# Nanobody edits against a putative Blautia tail fiber protein

The target was a putative tail fiber protein gp53-like C-terminal domain-containing protein from Blautia.

Target sequence (possibly a single domain): MAIQTGRVTITPKPNEPTMKKVTFPKPFKSQPGVVMTVISSVPGTNVLGIGTSNNTKDGFEAYVTRINDTETIMVWVAIGPM

Starting nanobody, numbered sequentially rather than by an antibody scheme: QVQLQESGGGLVQPGGSLRLSCAASGSSISNYFLGWYRQPPGKQREWVATITNDGNELYADSVKGRFAISRDNAKNTVYLQMNDLKPEDTAVYYCNAQDSDERSWGQGTQVTVSS

Predicted starting complex, target first:
Amino acid sequence: MAIQTGRVTITPKPNEPTMKKVTFPKPFKSQPGVVMTVISSVPGTNVLGIGTSNNTKDGFEAYVTRINDTETIMVWVAIGPM
Amino acid sequence: QVQLQESGGGLVQPGGSLRLSCAASGSSISNYFLGWYRQPPGKQREWVATITNDGNELYADSVKGRFAISRDNAKNTVYLQMNDLKPEDTAVYYCNAQDSDERSWGQGTQVTVSS
């Protein structure tokens, strides 16, 4: 099992989900587990939700819904076989 | 470079149902977040629903429990099932596809809920 981590920065469109593709620095052998949370300067305020989608050995799509267009930084950790 | 074309709009009575379709061409929808937006008369366009590329469904509060978004990647099509329609649902409905850098929009289909 190997660990990769990184950050993804999204400038949201207000009141709708905004997505950004994340590519792992090195592909996993197979689909990893991914967890993600917000580390913005104002965490929890005005963020309606976050999530990940299409988790594959090569990456995933991060998304955030926020009530404004404040740049949102999220940290992610992926764990899987290499 | 995905192109989107909506269909299925029309006139319906309050409490009725409609199913909107959005056919995509130029690219497979499998890697896109797909969504529905609407522009009521005299108002700005507002988000209605999104379905992620994994099939997770997200809804605006105003339509939860009444609308259902779905996708059929084999037909390159996204749908919006609208139930229990209300006069305030009257709007031009737009289909949307999103990736990291770009958003693509359809041309819209009119939904009118009127007695």

All structures and changes in binding reported here were predicted, not measured.

## 1. F33W/N53T

With F33W/N53T included, the binder was predicted to outbind the starting design. In CDR1, F33 had rested against target M19, S53, E61 and Y63. Tryptophan, whose ring carries an NH donor, gave up S53 but added a hydrogen bond to E61. In CDR2, T53 also bonded to E61, though it lacked the asparagine's contacts with target S53 and N54.

Binder T52 and D54 lost some contacts, while target K21 gained a salt bridge from D99 and a hydrogen bond from the N31 backbone. Neither edit could be credited alone, and this design became the parent.

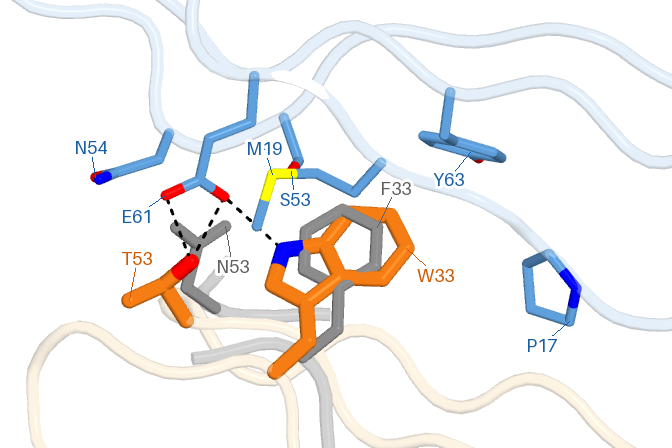
F33W/N53T near target M19, S53, N54, E61 and Y63, with old side chains in gray, new ones in orange and target residues in blue. Only one of the repeated predictions is pictured each time, with dashes for its possible hydrogen bonds; the text counts only contacts that most of the models share.

## 2. T50Y/D54N/S100D

With T50Y/D54N/S100D introduced, predicted affinity rose sharply. In CDR2, T50 had only grazed target P17, whereas Y50 packed against it, a common pairing of aromatic and proline rings. Binder N54 traded the aspartate's bond to the backbone of target N54 for one to target S53, which binder T52 and N56 now bonded as well.

In CDR3, D100 kept the serine's hydrogen bond to the target K21 backbone but lost its packing on K20. Better cover of P17 and the polar network around S53 may both have contributed. This design became the parent.

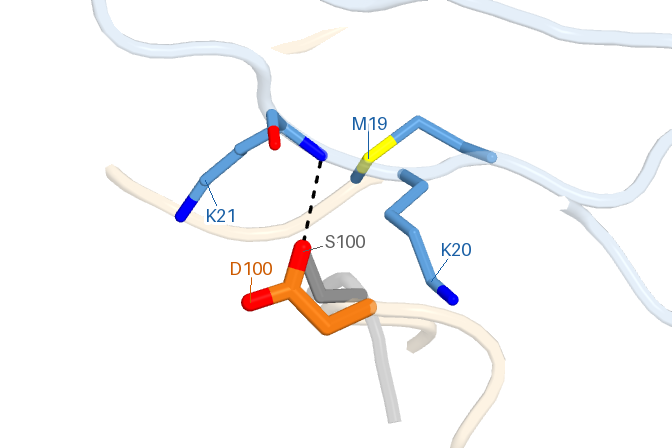
S100D beside target M19, K20 and K21.

## 3. L58I/D99E/R103L

As a result of L58I/D99E/R103L, much predicted affinity was lost. In CDR3, R103 had formed a salt bridge with target E16 and hydrogen bonds to T18 and the P17 backbone. Leucine could make none of these and kept only the packing on K13. In CDR2, L58 had covered target P17 and Y63, but isoleucine, which branches nearer the backbone, scarcely reached P17. E99 preserved the salt bridge to target K21, so the other edits were the likelier causes.

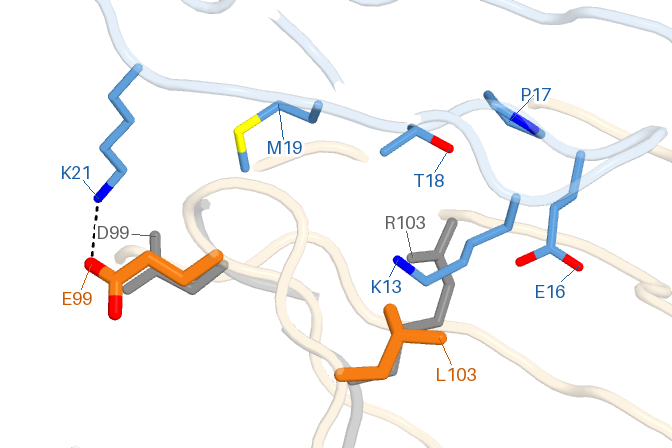
R103L and D99E with target K13, E16, P17, T18 and K21.

## 4. N54H

The predicted outcome of N54H for target engagement was a loss. Histidine still lay against target N54 but lacked the hydrogen bond to target S53, and binder W33 stopped packing on E61. The ring may have been unable to place a polar atom where the smaller amide had.

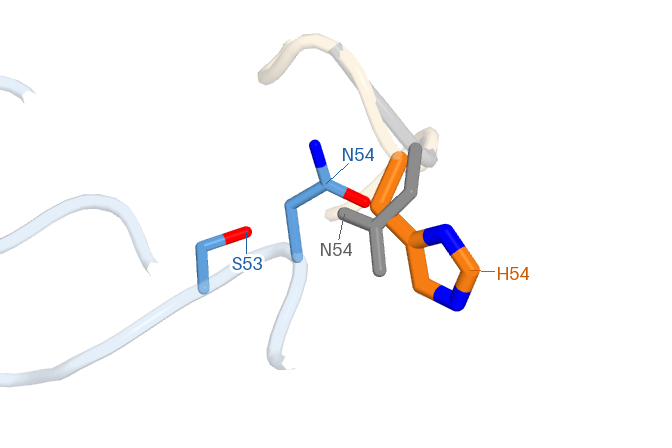
Binder N54H beside target S53 and N54.

## 5. N56Q/L58M

Carrying N56Q/L58M, the binder was predicted to track the parent closely. Both CDR2 replacements reproduced the old contacts: Q56 bonded to target S53, and M58 packed against P17 and Y63. A longer amide and a flexible nonpolar chain appeared to be adequate substitutes. Design 2 remained the parent.

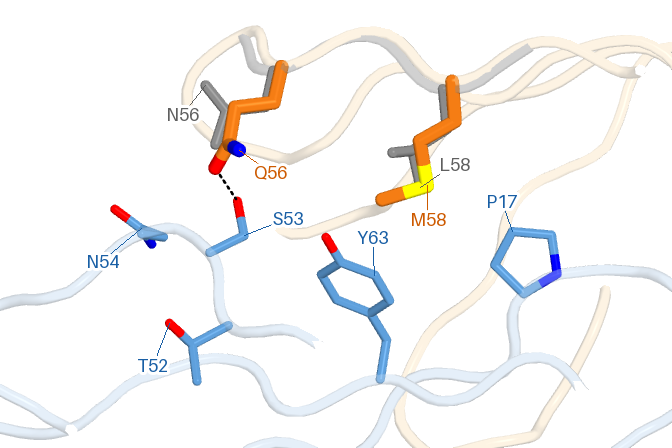
L58M and N56Q near target P17, S53 and Y63.

## 6. T53I/N56P

With T53I/N56P in place, modelled affinity fell steeply. The T53 hydroxyl had bonded to target N54 and E61, whereas isoleucine could only rest against them. Proline has no hydrogen bond donor and lost the link from position 56 to target S53. Binder T52 and N54 also lost their bonds to S53, suggesting a wider disturbance of CDR2, although the edits could not be separated.

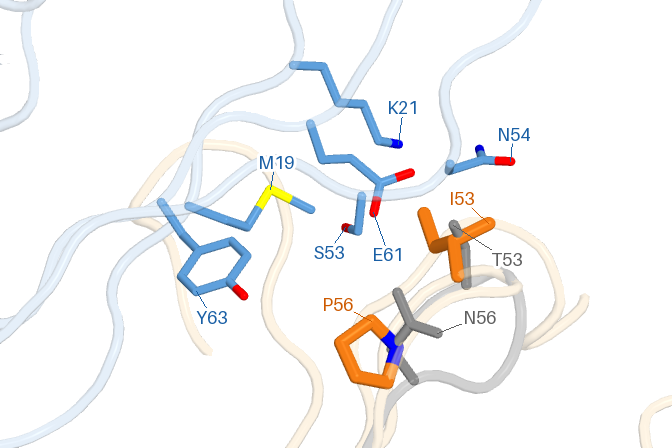
T53I and N56P near target S53, N54 and E61.

## 7. Q98L

Q98L cost the binder predicted affinity. In CDR3, the glutamine had packed against target T18 and M19 while bonding to the backbone of P17 and M19. Leucine kept only the packing, and binder W33, L58 and R103 each lost some of theirs. The exposed backbone of this target segment appeared to need a polar partner.

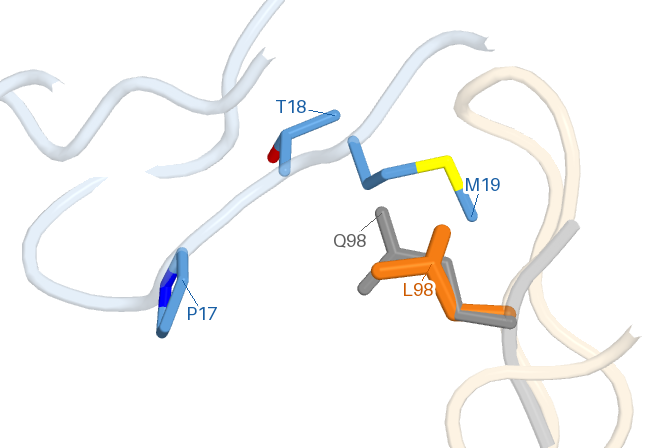
Q98L against target P17, T18 and M19.

## 8. N31G/L58Q

The computed effect of N31G/L58Q on engagement was a large loss. Position 31 in CDR1 bonded to target K21 through its own backbone, and glycine preserved that bond. Q58, however, made only faint contact with target P17 and Y63, and binder N56 lost its bond to S53. A polar amide probably suited those rings poorly, though added flexibility from glycine could not be excluded.

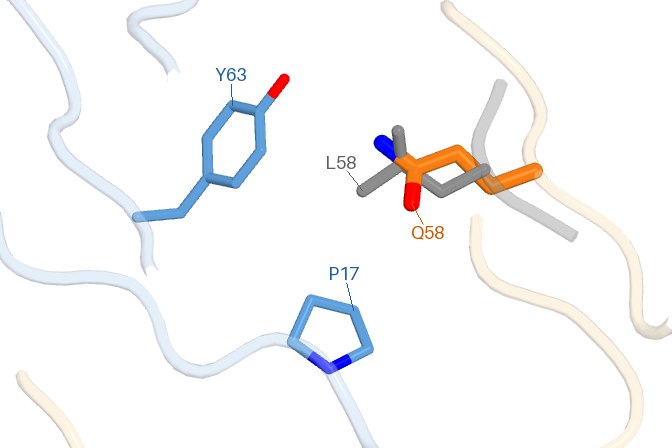
L58Q beside target P17 and Y63.

## 9. W33Y

With W33Y included, the binder was expected to underperform the parent by a wide margin. W33 had packed against target M19, E61 and Y63 and bonded to E61. The variant could not be placed on the target with confidence, so its contacts were unknown. A smaller ring was not a sufficient explanation, since phenylalanine had fitted in the starting design. The tyrosine hydroxyl may have been hard to accommodate.

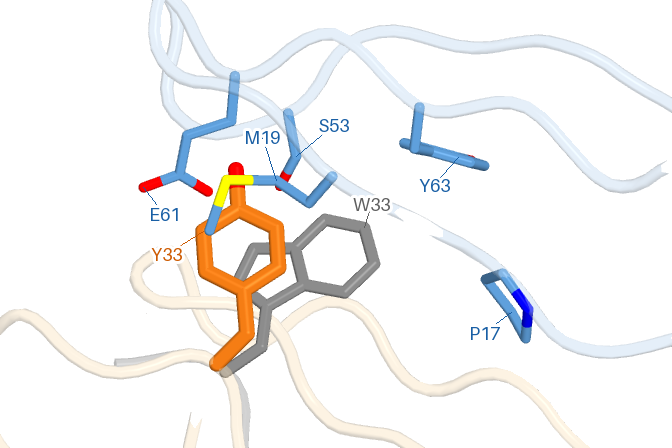
W33Y laid onto the parent's pose, near target M19, E61 and Y63.

## 10. N54L/D100S

Once N54L/D100S was introduced, predicted affinity dropped markedly. Leucine stayed against target N54 but could not bond to S53, and binder T52 lost contact with S53 too. Serine at position 100 kept the aspartate's bond to the target K21 backbone. The result echoed N54H and pointed toward position 54, although removing a negative charge near target K20 and K21 may also have mattered.

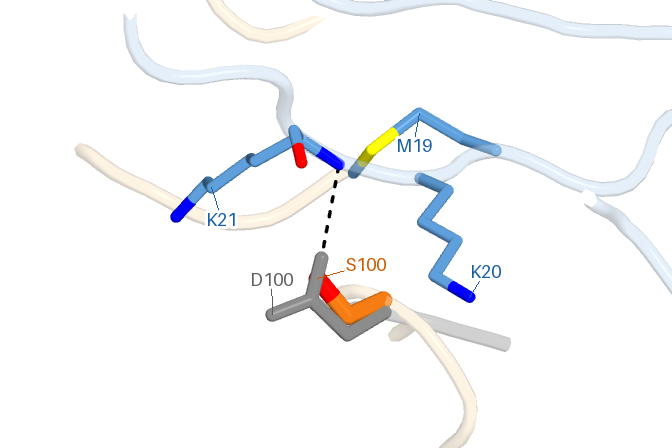
D100S beside target M19, K20 and K21.

## 11. D99N/R103K

As a result of D99N/R103K, a large amount of predicted affinity was lost. Neutral N99 gave up the salt bridge to target K21 and only brushed M19 and K21. K103 kept the salt bridge to target E16 but not the arginine's contacts with K13, P17 and T18. Binder Q98 also lost contacts with P17 and T18. Lysine thus supplied the charge without the broad bonding of a guanidinium group, but either edit could have driven the loss.

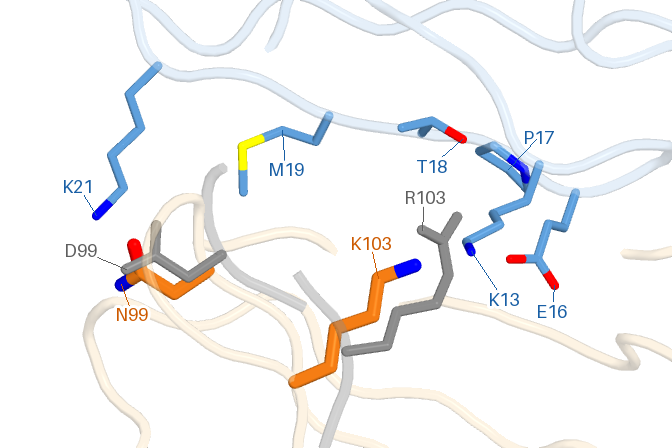
R103K and D99N with target K13, E16, P17, T18 and K21.

## 12. N56Q

The predicted outcome of N56Q alone was essentially no change. Glutamine kept the hydrogen bond to target S53 and reached Y63 as well, while binder D101 lost its backbone bond with M19. The gain and loss may have offset each other, and the edit was not carried forward.

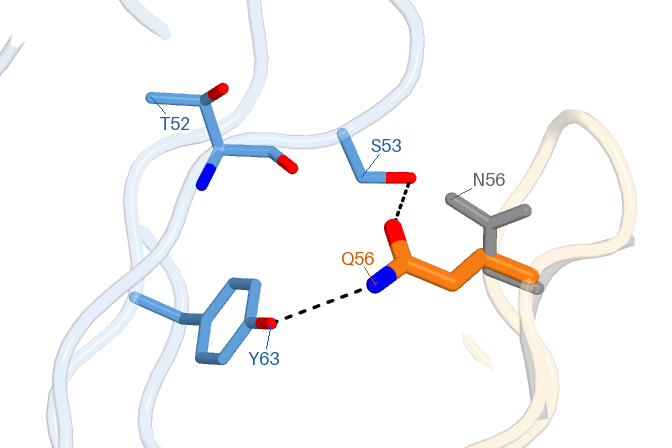
N56Q near target S53 and Y63.

## 13. I29F

Bearing I29F, the binder was expected to perform about as well as the parent. Neither isoleucine nor phenylalanine at this CDR1 position made steady contact with the target, so the larger side chain apparently had nothing to add. Design 2 remained the parent.

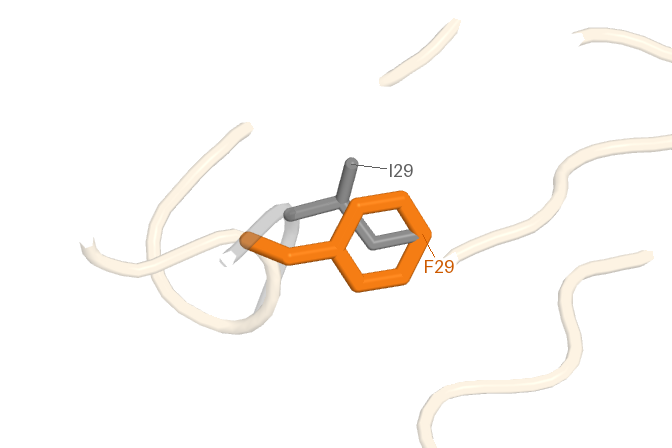
I29F, with no target residue close enough to be drawn.

## 14. D101S

With D101S introduced, computed affinity rose. In CDR3, D101 had paired with target M19 only backbone to backbone. Serine kept that pairing and added a side-chain hydrogen bond to the M19 backbone. Its short hydroxyl probably suited the edge of this strand better than a carboxylate, which cannot normally donate a hydrogen bond. This design became the parent.

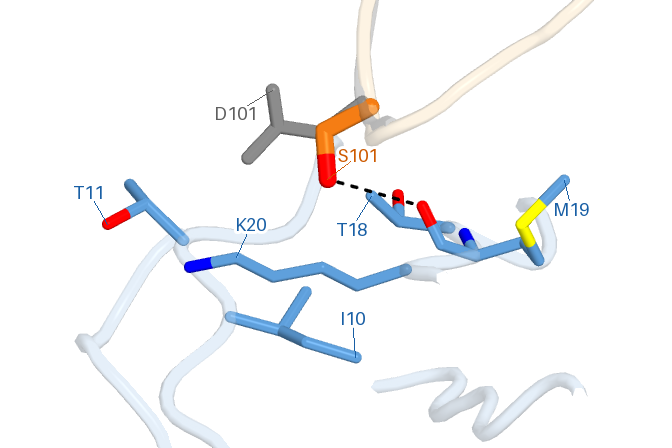
D101S near target T18, M19 and K20.

## 15. L58M

Through L58M alone, predicted affinity was neither gained nor lost. As in design 5, methionine covered target P17 and Y63 just as leucine had. Set beside the isoleucine and glutamine variants, this suggested that the site needed both nonpolar character and sufficient reach. L58 was retained.

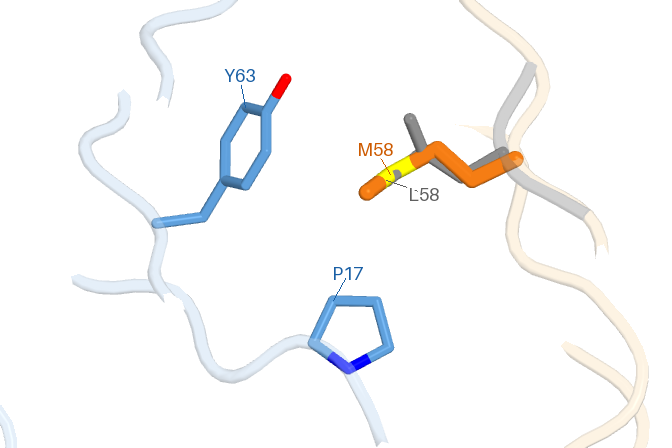
L58M against target P17 and Y63.

## 16. L58M/D99I/S101Q

The modelled effect of L58M/D99I/S101Q on engagement was about neutral. M58 again matched leucine. I99 gave up the salt bridge to target K21, and binder N31 lost its bond to that lysine. Q101 kept the backbone pairing with target M19 and exchanged the serine's side-chain bond for one to the T11 backbone, while packing against I10, T18 and K20. This wider footprint may have compensated for the losses at K21. Design 14 remained the parent.

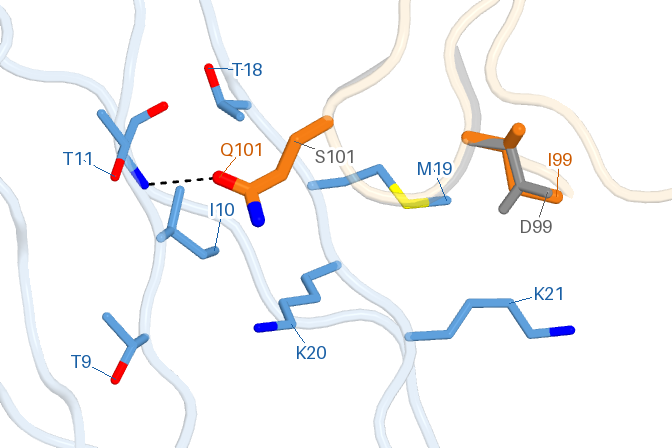
S101Q and D99I near target I10, T11, T18, M19, K20 and K21.

## 17. D99S

With D99S included, the binder was predicted to underperform the parent. The salt bridge to target K21 became a hydrogen bond from a neutral side chain, with no other change in contacts. This isolated edit suggested that the charge was useful, and supported the idea that design 16 had made up for its absence elsewhere.

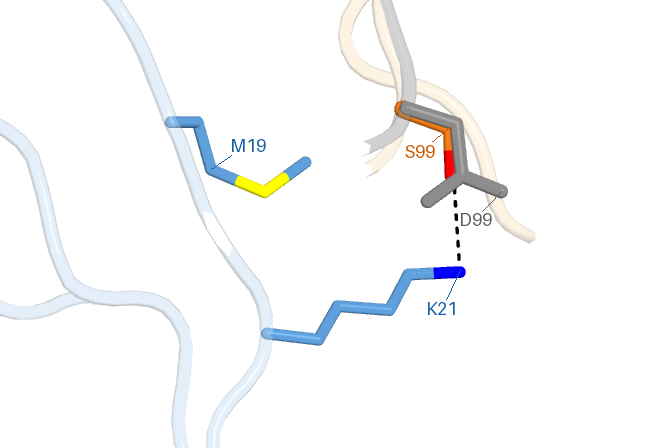
D99S beside target M19 and K21.

## 18. Y50I/T52Y/S101T

With Y50I/T52Y/S101T introduced, predicted affinity fell sharply. In the parent, Y50 had covered target P17, T52 had bonded to S53, and S101 had bonded to the M19 backbone. The variant had no reliable modelled placement, so contacts could not explain the result. Losing the ring over P17 and crowding S53 with a tyrosine were both plausible causes.

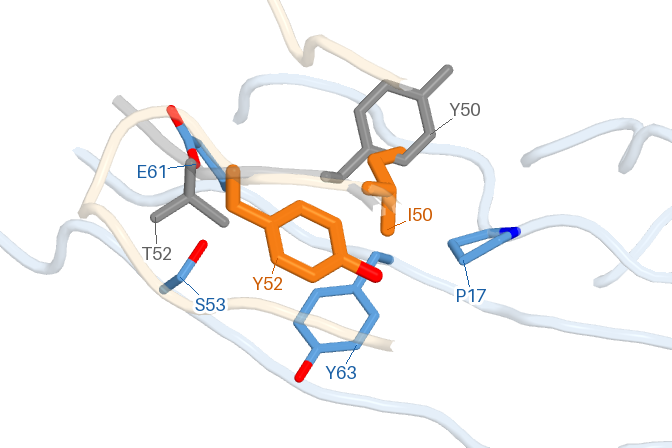
T52Y and Y50I with target P17, S53, E61 and Y63.

## Final design and target preferences

Design 14 was the best overall. It carried F33W/T50Y/N53T/D54N/S100D/D101S, had a confidently modelled interface, and was predicted to bind far better than the starting nanobody.

Final sequence: QVQLQESGGGLVQPGGSLRLSCAASGSSISNYWLGWYRQPPGKQREWVAYITTNGNELYADSVKGRFAISRDNAKNTVYLQMNDLKPEDTAVYYCNAQDDSERSWGQGTQVTVSS

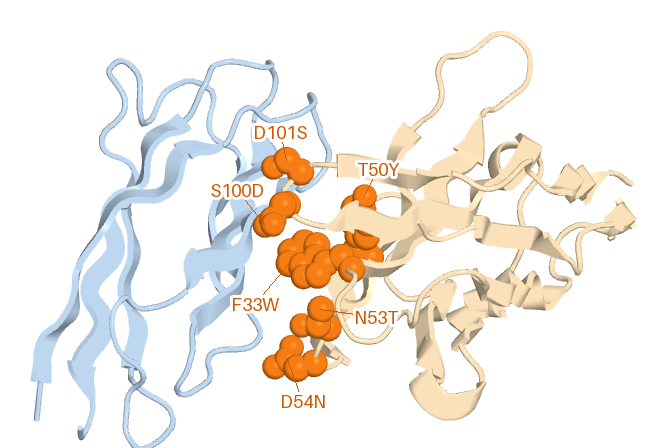
The whole final complex, with the target in pale blue, the binder in pale orange and side chains that differ from the start as orange spheres.

The predictions favored aromatic and nonpolar cover for target P17, M19 and Y63. On the binder, this meant tryptophan at 33, which also bonded to target E61, tyrosine at 50, and leucine or methionine at 58. Framework Y37 and W47, which were never varied, held the target loop at E16 and P17.

Around target S53, N54 and E61, the models preferred compact polar CDR2 side chains: threonine at 52 and 53, asparagine at 54, and either amide at 56. Along the target segment from E16 to K21, they favored CDR3 side chains that bonded to exposed backbone, namely Q98, D100, S101 and R103. Complementary charges flanked this segment, with binder R103 facing E16 and D99 facing K21.

The clearest changes to avoid, each predicted to weaken binding on its own, were W33Y, N54H, Q98L and D99S. Replacing R103, placing isoleucine or glutamine at 58, and making positions 53, 54 or 56 nonpolar were also disfavored, though only in combination with other edits.